Researcher: The target is the protein component of ribonuclease P from Bacteroidota. The site is a face of its strands, with neighbouring loops and an arginine-rich helix.

The target sequence is MKSFSLPRKERIKGTTQPSLLFHNGSVFNEPPLLCRFISAKADCGGIQVLLAVPKKRLKRAVDRNRVRRRMREAWRLNVGALRDKCLNESVLLQVGLYYQSGEILPYSVIESKIKSLIQRLIKHHETTAR

The starting minibinder is GEEDEKEARKIFKELYEKFQNLSKEEFKKALEEFLEEKAAKGEKLYYKGTLAVLMFQMVKLDGIDKDDIYFEEPQ

The two are predicted to dock like this:
Amino acid sequence: MKSFSLPRKERIKGTTQPSLLFHNGSVFNEPPLLCRFISAKADCGGIQVLLAVPKKRLKRAVDRNRVRRRMREAWRLNVGALRDKCLNESVLLQVGLYYQSGEILPYSVIESKIKSLIQRLIKHHETTAR
Amino acid sequence: GEEDEKEARKIFKELYEKFQNLSKEEFKKALEEFLEEKAAKGEKLYYKGTLAVLMFQMVKLDGIDKDDIYFEEPQ
């Protein structure tokens, strides 16, 4: 049983202008995390996340997997309000989260930065979602 | 899921082959023109297509290795 299920939309709304897809792309910097995202109106809204833990920052796979697990858990536990907003407003939000430290940071630090990024994403979509 | 990832990576490969040699500024312009051309022909971008565009932007604009990108399932 899954607690949440992202809606699966196979199309962006039929006459969606391509410039909305490109111009909605933005970057938020919350060191050591960076966030790039695309949002657009969709028949069924939702949110998806891609994680990147670059090999050039952490050479050992076990270390990258540890950080990725921390990022995933922090995202999962805190994204609920943003996901609900996207669903209610018929917005598909796709997010890329990048880890840009050569150290394995504590979960609490990673979570703090992810919470901040989520709030910035919520705020951004309050002023641009229509 | 795993099928969504496969399709997004396939579309990403097509974008990469078409635009890999452009500078960042040339790429931004070319991608905009490409998407406008699809809209003008009535071609729809699908969810997997916009995910591939995000992935391409991560690789081309942000310098991320495509093999360092992980698709996460919702929970």
């Amino acid at each position: 049983m899954k607690s949440f299920s992202l809606p699966r939309k196979e199309r962006i709304k039929g006459t969606t202008q391509p410039s909305l897809l490109f111009h909605n792309g933005s970057v938020f910097n919350e060191p050591p995390l960076l966030c790039r995202f695309i949002s657009a109106k969709a028949d069924c809204g939702g949110i998806q996340v891609l994680l990147a833990v670059p090999k050039k920052r952490l050479k050992r796979a076990v270390d990258r997997n540890r950080v990725r697990r921390r990022m995933r858990e922090a995202w999962r536990l805190n994204v609920g309000a943003l996901r609900d907003k996207c669903l209610n407003e018929s917005v598909l939000l796709q997010v890329g989260l990048y880890y840009q430290s050569g150290e394995i940071l504590p979960y609490s630090v990673i979570e703090s930065k992810i919470k901040s990024l989520i709030q910035r994403l919520i705020k951004h979509h309050e002023t641009t979602a229509r | 899921g795993e099928e969504d990832e496969k399709e997004a990576r396939k579309i990403f490969k097509e974008l990469y082959e078409k635009f890999q040699n452009l500078s960042k500024e040339e790429f931004k312009k070319a991608l905009e023109e490409f998407l406008e051309e699809k809209a003008a022909k009535g071609e729809k971008l699908y969810y997997k297509g916009t995910l591939a565009v995000l992935m391409f932007q991560m690789v081309k604009l942000d310098g991320i290795d495509k093999d360092d990108i992980y698709f996460e399932e919702p929970q």

Modeller: Every structure and outcome here is computed, and none has experimental confirmation. The binder lays its third helix across the target's strands and runs its tail along one edge. Replacements are always in the binder, and the residues they contact are the target's.

Researcher: Take threonine 50 to serine, leucine 54 to isoleucine and leucine 61 to glutamate. Thr50 touches Ile12 and hydrogen-bonds to Gln94, Leu54 sits among Arg36, Ile38, Leu50, Gln94 and Val95, and Leu61 rests on Arg36. Would this candidate lose grip?

Modeller: Yes, its predicted grip loosens. Ser50 keeps the hydrogen bond and Glu61 gains a salt bridge to Arg36, but Ile54 loses that arginine and the binder shifts. Poorer packing may outweigh the charge pair.

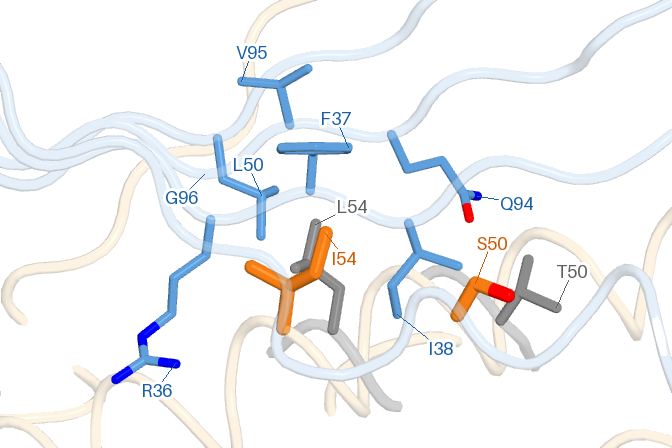
Leucine 54 to isoleucine and threonine 50 to serine near target Ile38, Leu50 and Gln94, with old side chains gray, new ones orange and target residues blue. Throughout, dashed lines are the polar contacts of just the one model drawn; the description keeps to bonds found in a majority of the models.

Researcher: Glutamate 36 to tyrosine and tyrosine 46 to valine, where the originals touch Pro18 and Arg11 respectively. Up, down or flat?

Modeller: Roughly flat, as modelled. Tyr36 adds Ile12, while Val46 finds no lasting partner, so the changes may cancel.

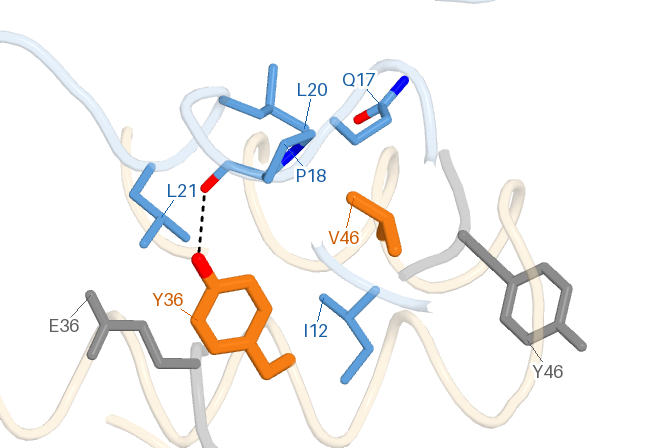
Glutamate 36 to tyrosine and tyrosine 46 to valine near target Ile12 and Pro18, with the old binder overlaid on the new pose.

Researcher: Leucine 35 to tyrosine and tyrosine 47 to glutamine. Leu35 touches Pro18, and Tyr47 meets Glu10, Gln48, Leu92 and Gln94. How should this rank against the incumbent, the best design so far?

Modeller: About level in predicted binding. Tyr35 lies on Leu21, and Gln47 keeps only Leu92 and Gln94. The lost contacts seem dispensable or compensated.

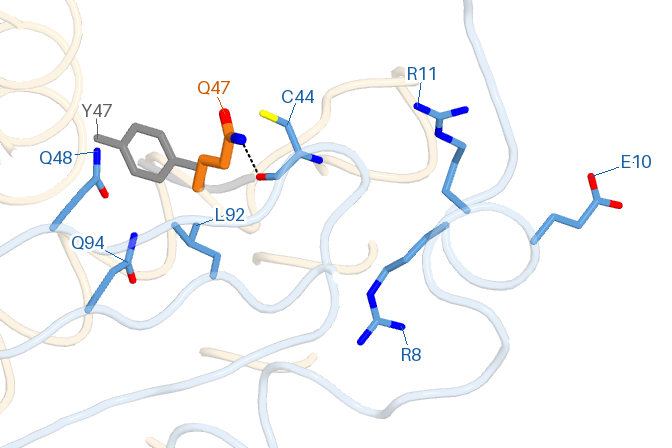
Tyrosine 47 to glutamine near target Glu10, Gln48, Leu92 and Gln94.

Researcher: Threonine 50 to alanine, aspartate 62 to serine and glutamate 72 to aspartate. Thr50 bonds to Gln94, Asp62 to Arg36 and Tyr98, and Glu72 to Arg72 and the Val49 backbone. Gain or loss?

Modeller: A large predicted loss, with no reliable placement of the binder. Shortening three polar anchors together may be too much, though I cannot single one out.

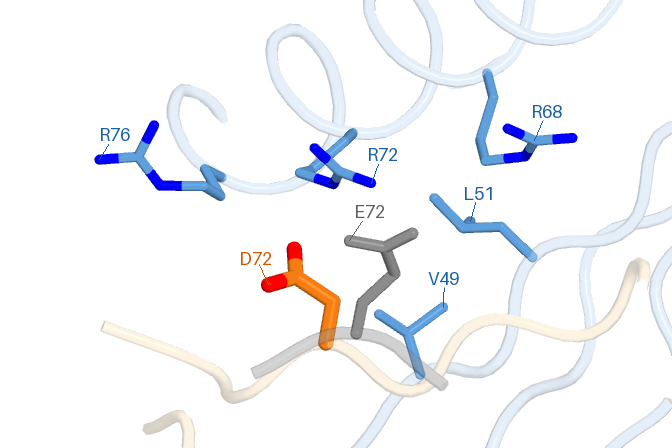
Glutamate 72 to aspartate near target Val49, Leu51 and Arg72.

Researcher: Tyrosine 46 to leucine and glutamate 72 to valine. Tyr46 leans on Arg11, and Glu72 lies against Val49 and Leu51 while pairing with Arg72. Tell me what that does to affinity.

Modeller: It raises predicted affinity greatly, making this the incumbent. The binder shifts and Leu46 grazes Pro18 and Leu20. Val72 loses the salt bridge but keeps the packing and backbone bond. Valine suits an extended strand, though either replacement could be responsible.

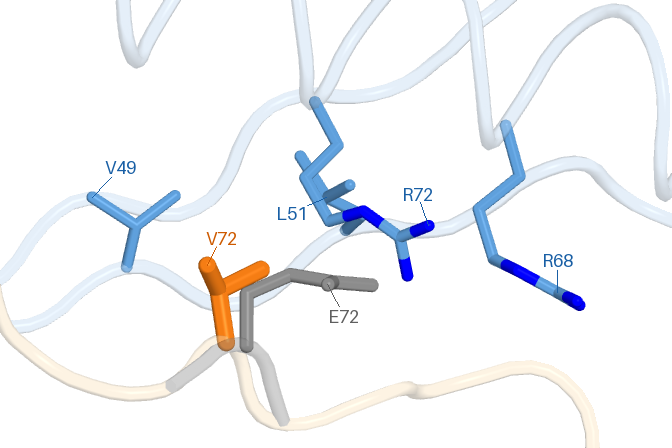
Glutamate 72 to valine near target Val49, Leu51 and Arg72.

Researcher: Leucine 54 to glutamine and glutamine 75 to aspartate. Leu54 covers Arg36, Leu50, Gln94 and Val95, whereas Gln75 just brushes Arg83. Would the grip loosen?

Modeller: Yes, in the prediction. Gln54 bonds to the Val95 backbone and Asp75 pairs with Arg76, but those bonds probably cannot repay the loss of central hydrophobic packing.

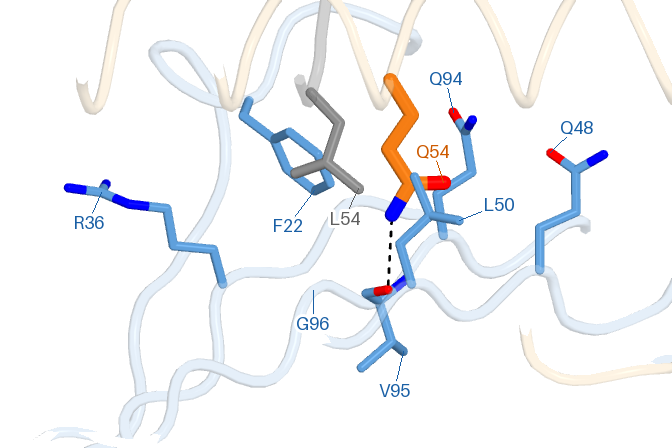
Leucine 54 to glutamine near target Phe22, Leu50 and Val95.

Researcher: Methionine 58 to isoleucine and aspartate 62 to methionine. Met58 spans Leu50, Gly96 and Tyr98, and Asp62 holds Arg36 and Tyr98. Which way does binding go?

Modeller: Sharply down in the model, leaving no trustworthy pose. Isoleucine lacks methionine's reach, and methionine cannot form aspartate's salt bridge, so either could matter.

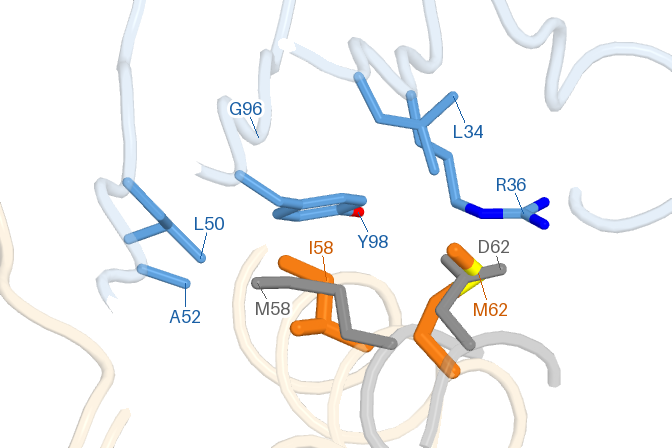
Methionine 58 to isoleucine and aspartate 62 to methionine near target Arg36, Leu50 and Tyr98.

Researcher: Glutamate 43 to proline and valine 72 to glutamate. Glu43 bonds to the Asp43 backbone, close to its negative side chain, and Val72 contacts Val49, Leu51 and Arg72. Where does this rank?

Modeller: Above the incumbent in predicted binding, so both replacements carry forward. Pro43 lightly touches Cys44, and Glu72 pairs with Arg68 and Arg72. Relief of repulsion at Asp43 is a plausible contributor, especially since the earlier gain came with glutamate 72 removed.

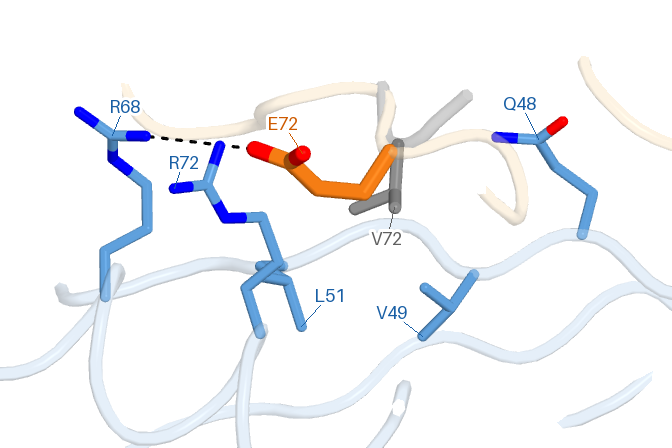
Valine 72 to glutamate near target Val49, Arg68 and Arg72.

Researcher: Glutamate 32 to aspartate and glutamine 57 to leucine. Glu32 touches Phe22, and Gln57 skims Asn24, Gly25, Arg36 and Ile38. Is that a gain or a loss?

Modeller: Seemingly a loss, by the prediction. Leu57 settles on Arg36, but Asp32 has no stable contact and binder Thr50 loses packing. The shorter acid may fall short, or leucine may suit this partly polar spot poorly.

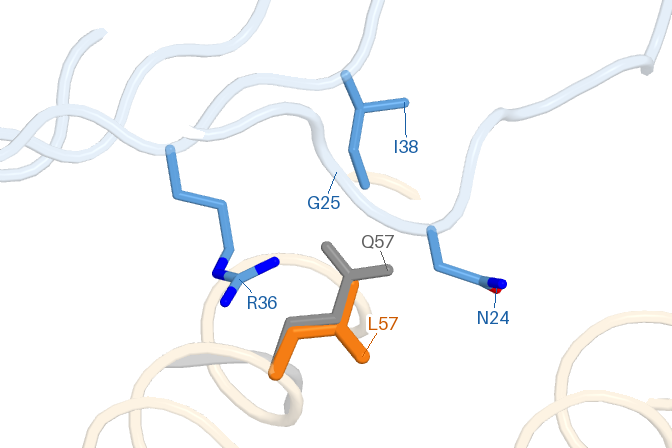
Glutamine 57 to leucine near target Asn24, Gly25, Arg36 and Ile38.

Researcher: Leucine 31 to threonine, tyrosine 70 to glutamate and glutamate 72 to valine. Leu31 has no steady partner, Tyr70 rests on Arg68 and bonds to the Leu51 backbone, and Glu72 pairs with Arg68 and Arg72. What happens to affinity?

Modeller: Predicted affinity rises, and this becomes the incumbent. Glu70 takes over both salt bridges, Val72 keeps the backbone bonds and packing, and Thr31 brushes Asn24, which binder Lys28 now hydrogen-bonds. Position 70 may be the better home for the charge, though no replacement is isolated.

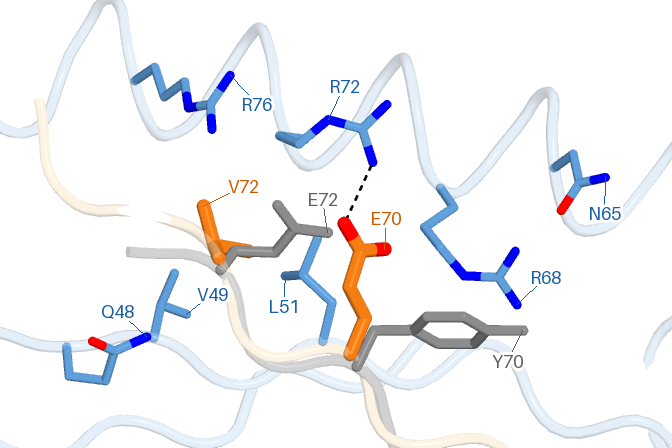
Glutamate 72 to valine and tyrosine 70 to glutamate near target Leu51, Arg68 and Arg72.

Researcher: Leucine 61 to aspartate and phenylalanine 71 to methionine. Leu61 lies along Arg36, and Phe71 against Leu50. Would this lose grip?

Modeller: Yes, the computed grip weakens. Met71 keeps Leu50 and adds Gln48, but Asp61 hardly reaches Arg36. That arginine may be better served here by hydrophobic cover than by another acid.

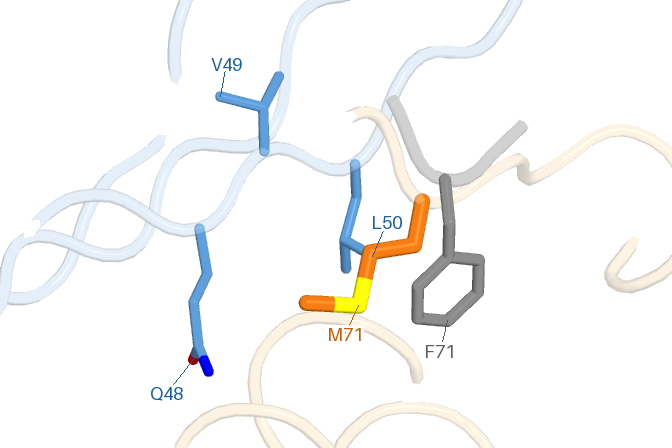
Phenylalanine 71 to methionine near target Gln48, Val49 and Leu50.

Researcher: Leucine 61 to aspartate again, with isoleucine 64 to leucine. Leu61 covers Arg36, and Ile64 touches Ala52 and Tyr98. Up, down or flat?

Modeller: Down, as predicted. The pose moves, Leu64 trades Ala52 for Pro54, and Asp61 again only grazes Arg36. Every acid at 61 so far accompanies a loss, which suggests leucine's packing matters.

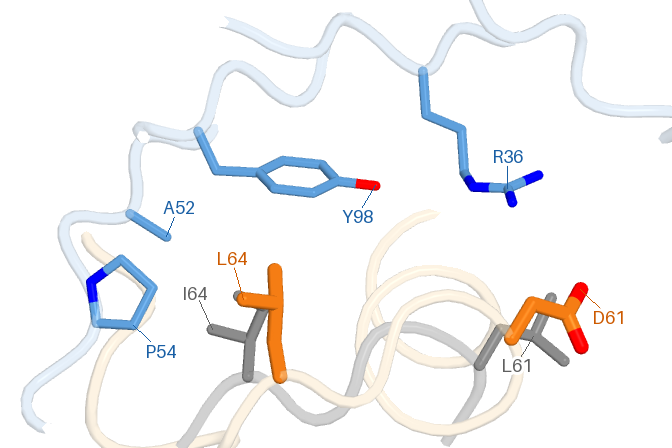
Isoleucine 64 to leucine and leucine 61 to aspartate near target Arg36, Ala52, Pro54 and Tyr98.

Researcher: Glutamate 36 to lysine and valine 72 to isoleucine. Glu36 touches Leu20, and Val72 meets Gln48, Val49, Leu51 and Arg72. How does this rank?

Modeller: About level with the incumbent in the model. Both keep their contacts, suggesting that charge matters little at binder position 36 and that 72 has room for another methyl group.

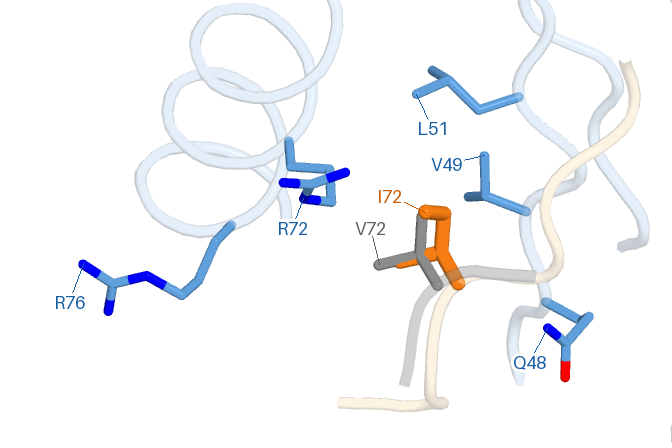
Valine 72 to isoleucine near target Val49, Leu51 and Arg72.

Researcher: Glutamine 57 to leucine, isoleucine 64 to leucine and phenylalanine 71 to methionine. Gln57 now hydrogen-bonds to Asn24, Ile64 touches Ala52 and Tyr98, and Phe71 touches Leu50. Gain or loss?

Modeller: A predicted loss. Leu64 adds Pro54 and Met71 adds Gln48, but Leu57 cannot bond to Asn24, and binder Lys28 lets go of it too. Losing that polar attachment may be the cost.

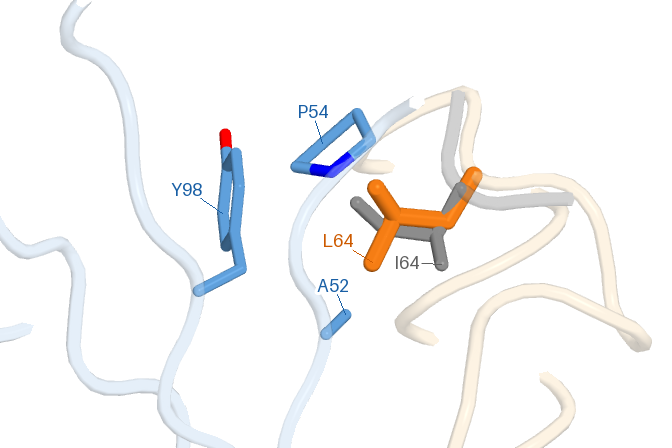
Isoleucine 64 to leucine near target Ala52, Pro54 and Tyr98.

Researcher: Aspartate 68 to phenylalanine and isoleucine 69 to asparagine. Asp68 binds both the backbone and charge of Lys55, and Ile69 lies on Leu50. What does that do to affinity?

Modeller: It lowers the expected affinity. Neither new residue holds a contact, and binder Glu70 loses its backbone bond to Leu51. The original pair probably keeps the tail aligned.

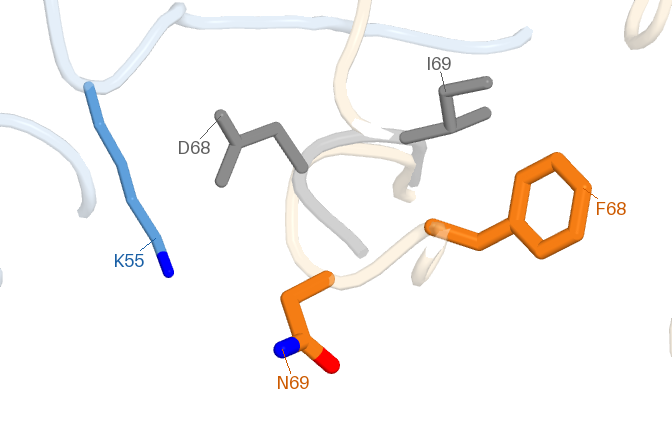
Aspartate 68 to phenylalanine and isoleucine 69 to asparagine near target Lys55, with the old binder overlaid on the new pose.

Researcher: Leucine 35 to tyrosine and glutamate 73 to aspartate. Leu35 touches Leu21, and Glu73 has a backbone hydrogen bond to Arg76. Would the grip slacken?

Modeller: Yes, according to the model. Tyr35 also reaches Ile38 and Ala40, but Asp73 disengages and binder Lys28 leaves Asn24. Tyrosine 35 appeared earlier in a level candidate, so its bulk need not be the cause.

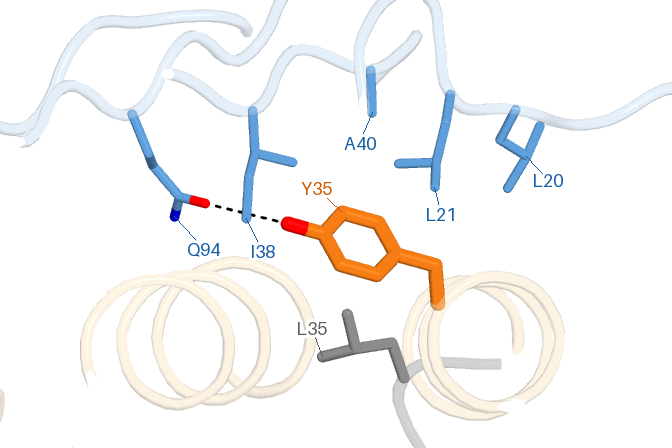
Leucine 35 to tyrosine near target Leu21, Ile38 and Ala40.

Researcher: Leucine 51 to histidine and glutamate 70 to serine. The binder's Leu51 sits on Gln48, Leu50 and Gln94, and Glu70 pairs with Arg68 and Arg72. Does binding go up, down or stay flat?

Modeller: Predicted binding goes down. His51 bonds to Gln48 but leaves Leu50, and Ser70 has a hydrogen bond to Arg68 in place of the salt bridges. Both exchanges look unfavourable.

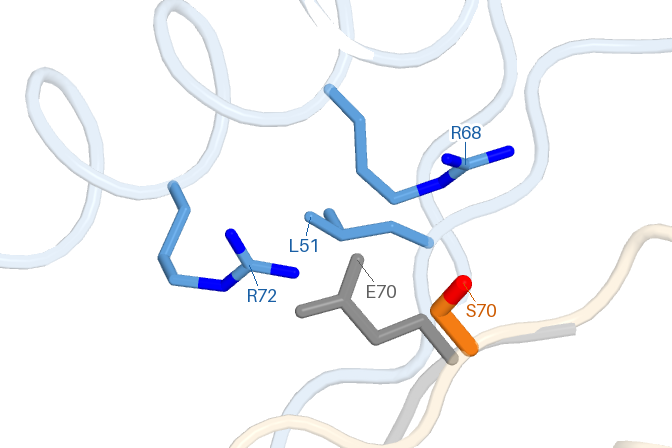
Glutamate 70 to serine near target Leu51, Arg68 and Arg72.

Researcher: Glutamine 57 to leucine and valine 72 to glutamate. Gln57 bonds to Asn24, and Val72 lies against Val49, Leu51 and Arg72. Where does this stand against the incumbent?

Modeller: Far below in predicted binding. Leu57 makes contact without the hydrogen bond, and Glu72 pairs with Arg72. Glutamate 72 was part of an earlier gain but may now compete with binder Glu70. The contacts do not fully explain so large a drop.

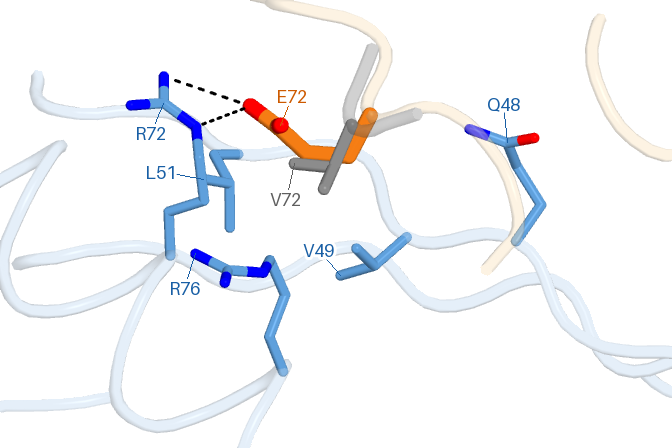
Valine 72 to glutamate near target Val49, Leu51 and Arg72.

Researcher: Glutamate 32 to arginine and methionine 58 to arginine. Glu32 brushes Leu21 and Asn24, and Met58 covers Leu50, Gly96 and Tyr98. Gain or loss?

Modeller: A large computed loss. Arg32 finds no steady partner and the binder shifts. Arg58 bonds to Tyr98 but brings positive charge beside the target's Arg36, where repulsion is likely.

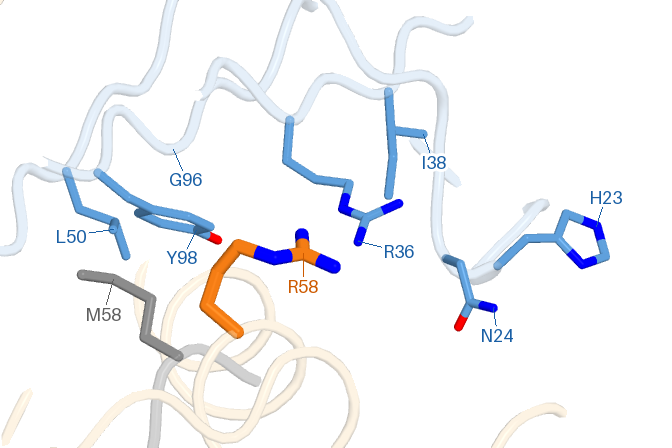
Methionine 58 to arginine near target Arg36, Leu50 and Tyr98.

Researcher: Which design is best overall?

Modeller: The incumbent, confidently modelled and predicted to bind far better than the start. It carries leucine 31 to threonine, glutamate 43 to proline, tyrosine 46 to leucine, tyrosine 70 to glutamate and glutamate 72 to valine.

Its sequence is GEEDEKEARKIFKELYEKFQNLSKEEFKKATEEFLEEKAAKGPKLLYKGTLAVLMFQMVKLDGIDKDDIEFVEPQ

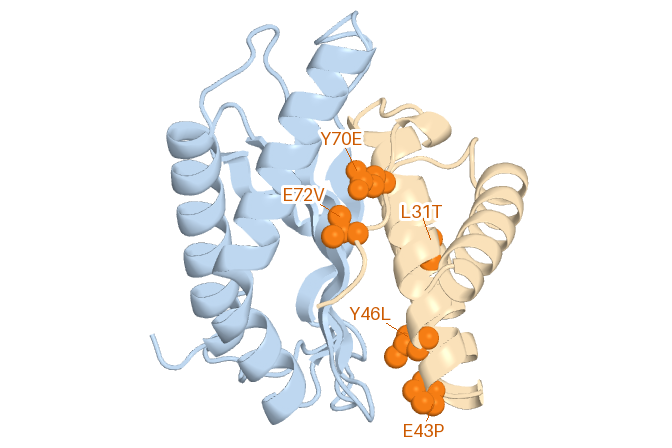
The whole final complex, with the target pale blue, the binder pale orange and side chains differing from the start as orange spheres.

Researcher: What does this target want from a binder?

Modeller: Replacements came in groups, so individual preferences are inferred. The predictions favor hydrophobic cover for the target's Leu50 from binder Leu51, Leu54, Met58, Ile69 and Phe71, with Leu61 over Arg36 and Ile64 over Tyr98. Around that core, they favor binder Thr50 bonding to Gln94, Gln57 to Asn24, and acids facing basic residues: Asp62 at Arg36, Asp68 at Lys55, and Glu70 at Arg68 and Arg72. The tail should keep its backbone bonds to the target's Val49 and Leu51, with valine or isoleucine at 72. They disfavor polar residues in the core, positive charge at 58, leucine at 57, and acids at 61 or beside the target's Asp43.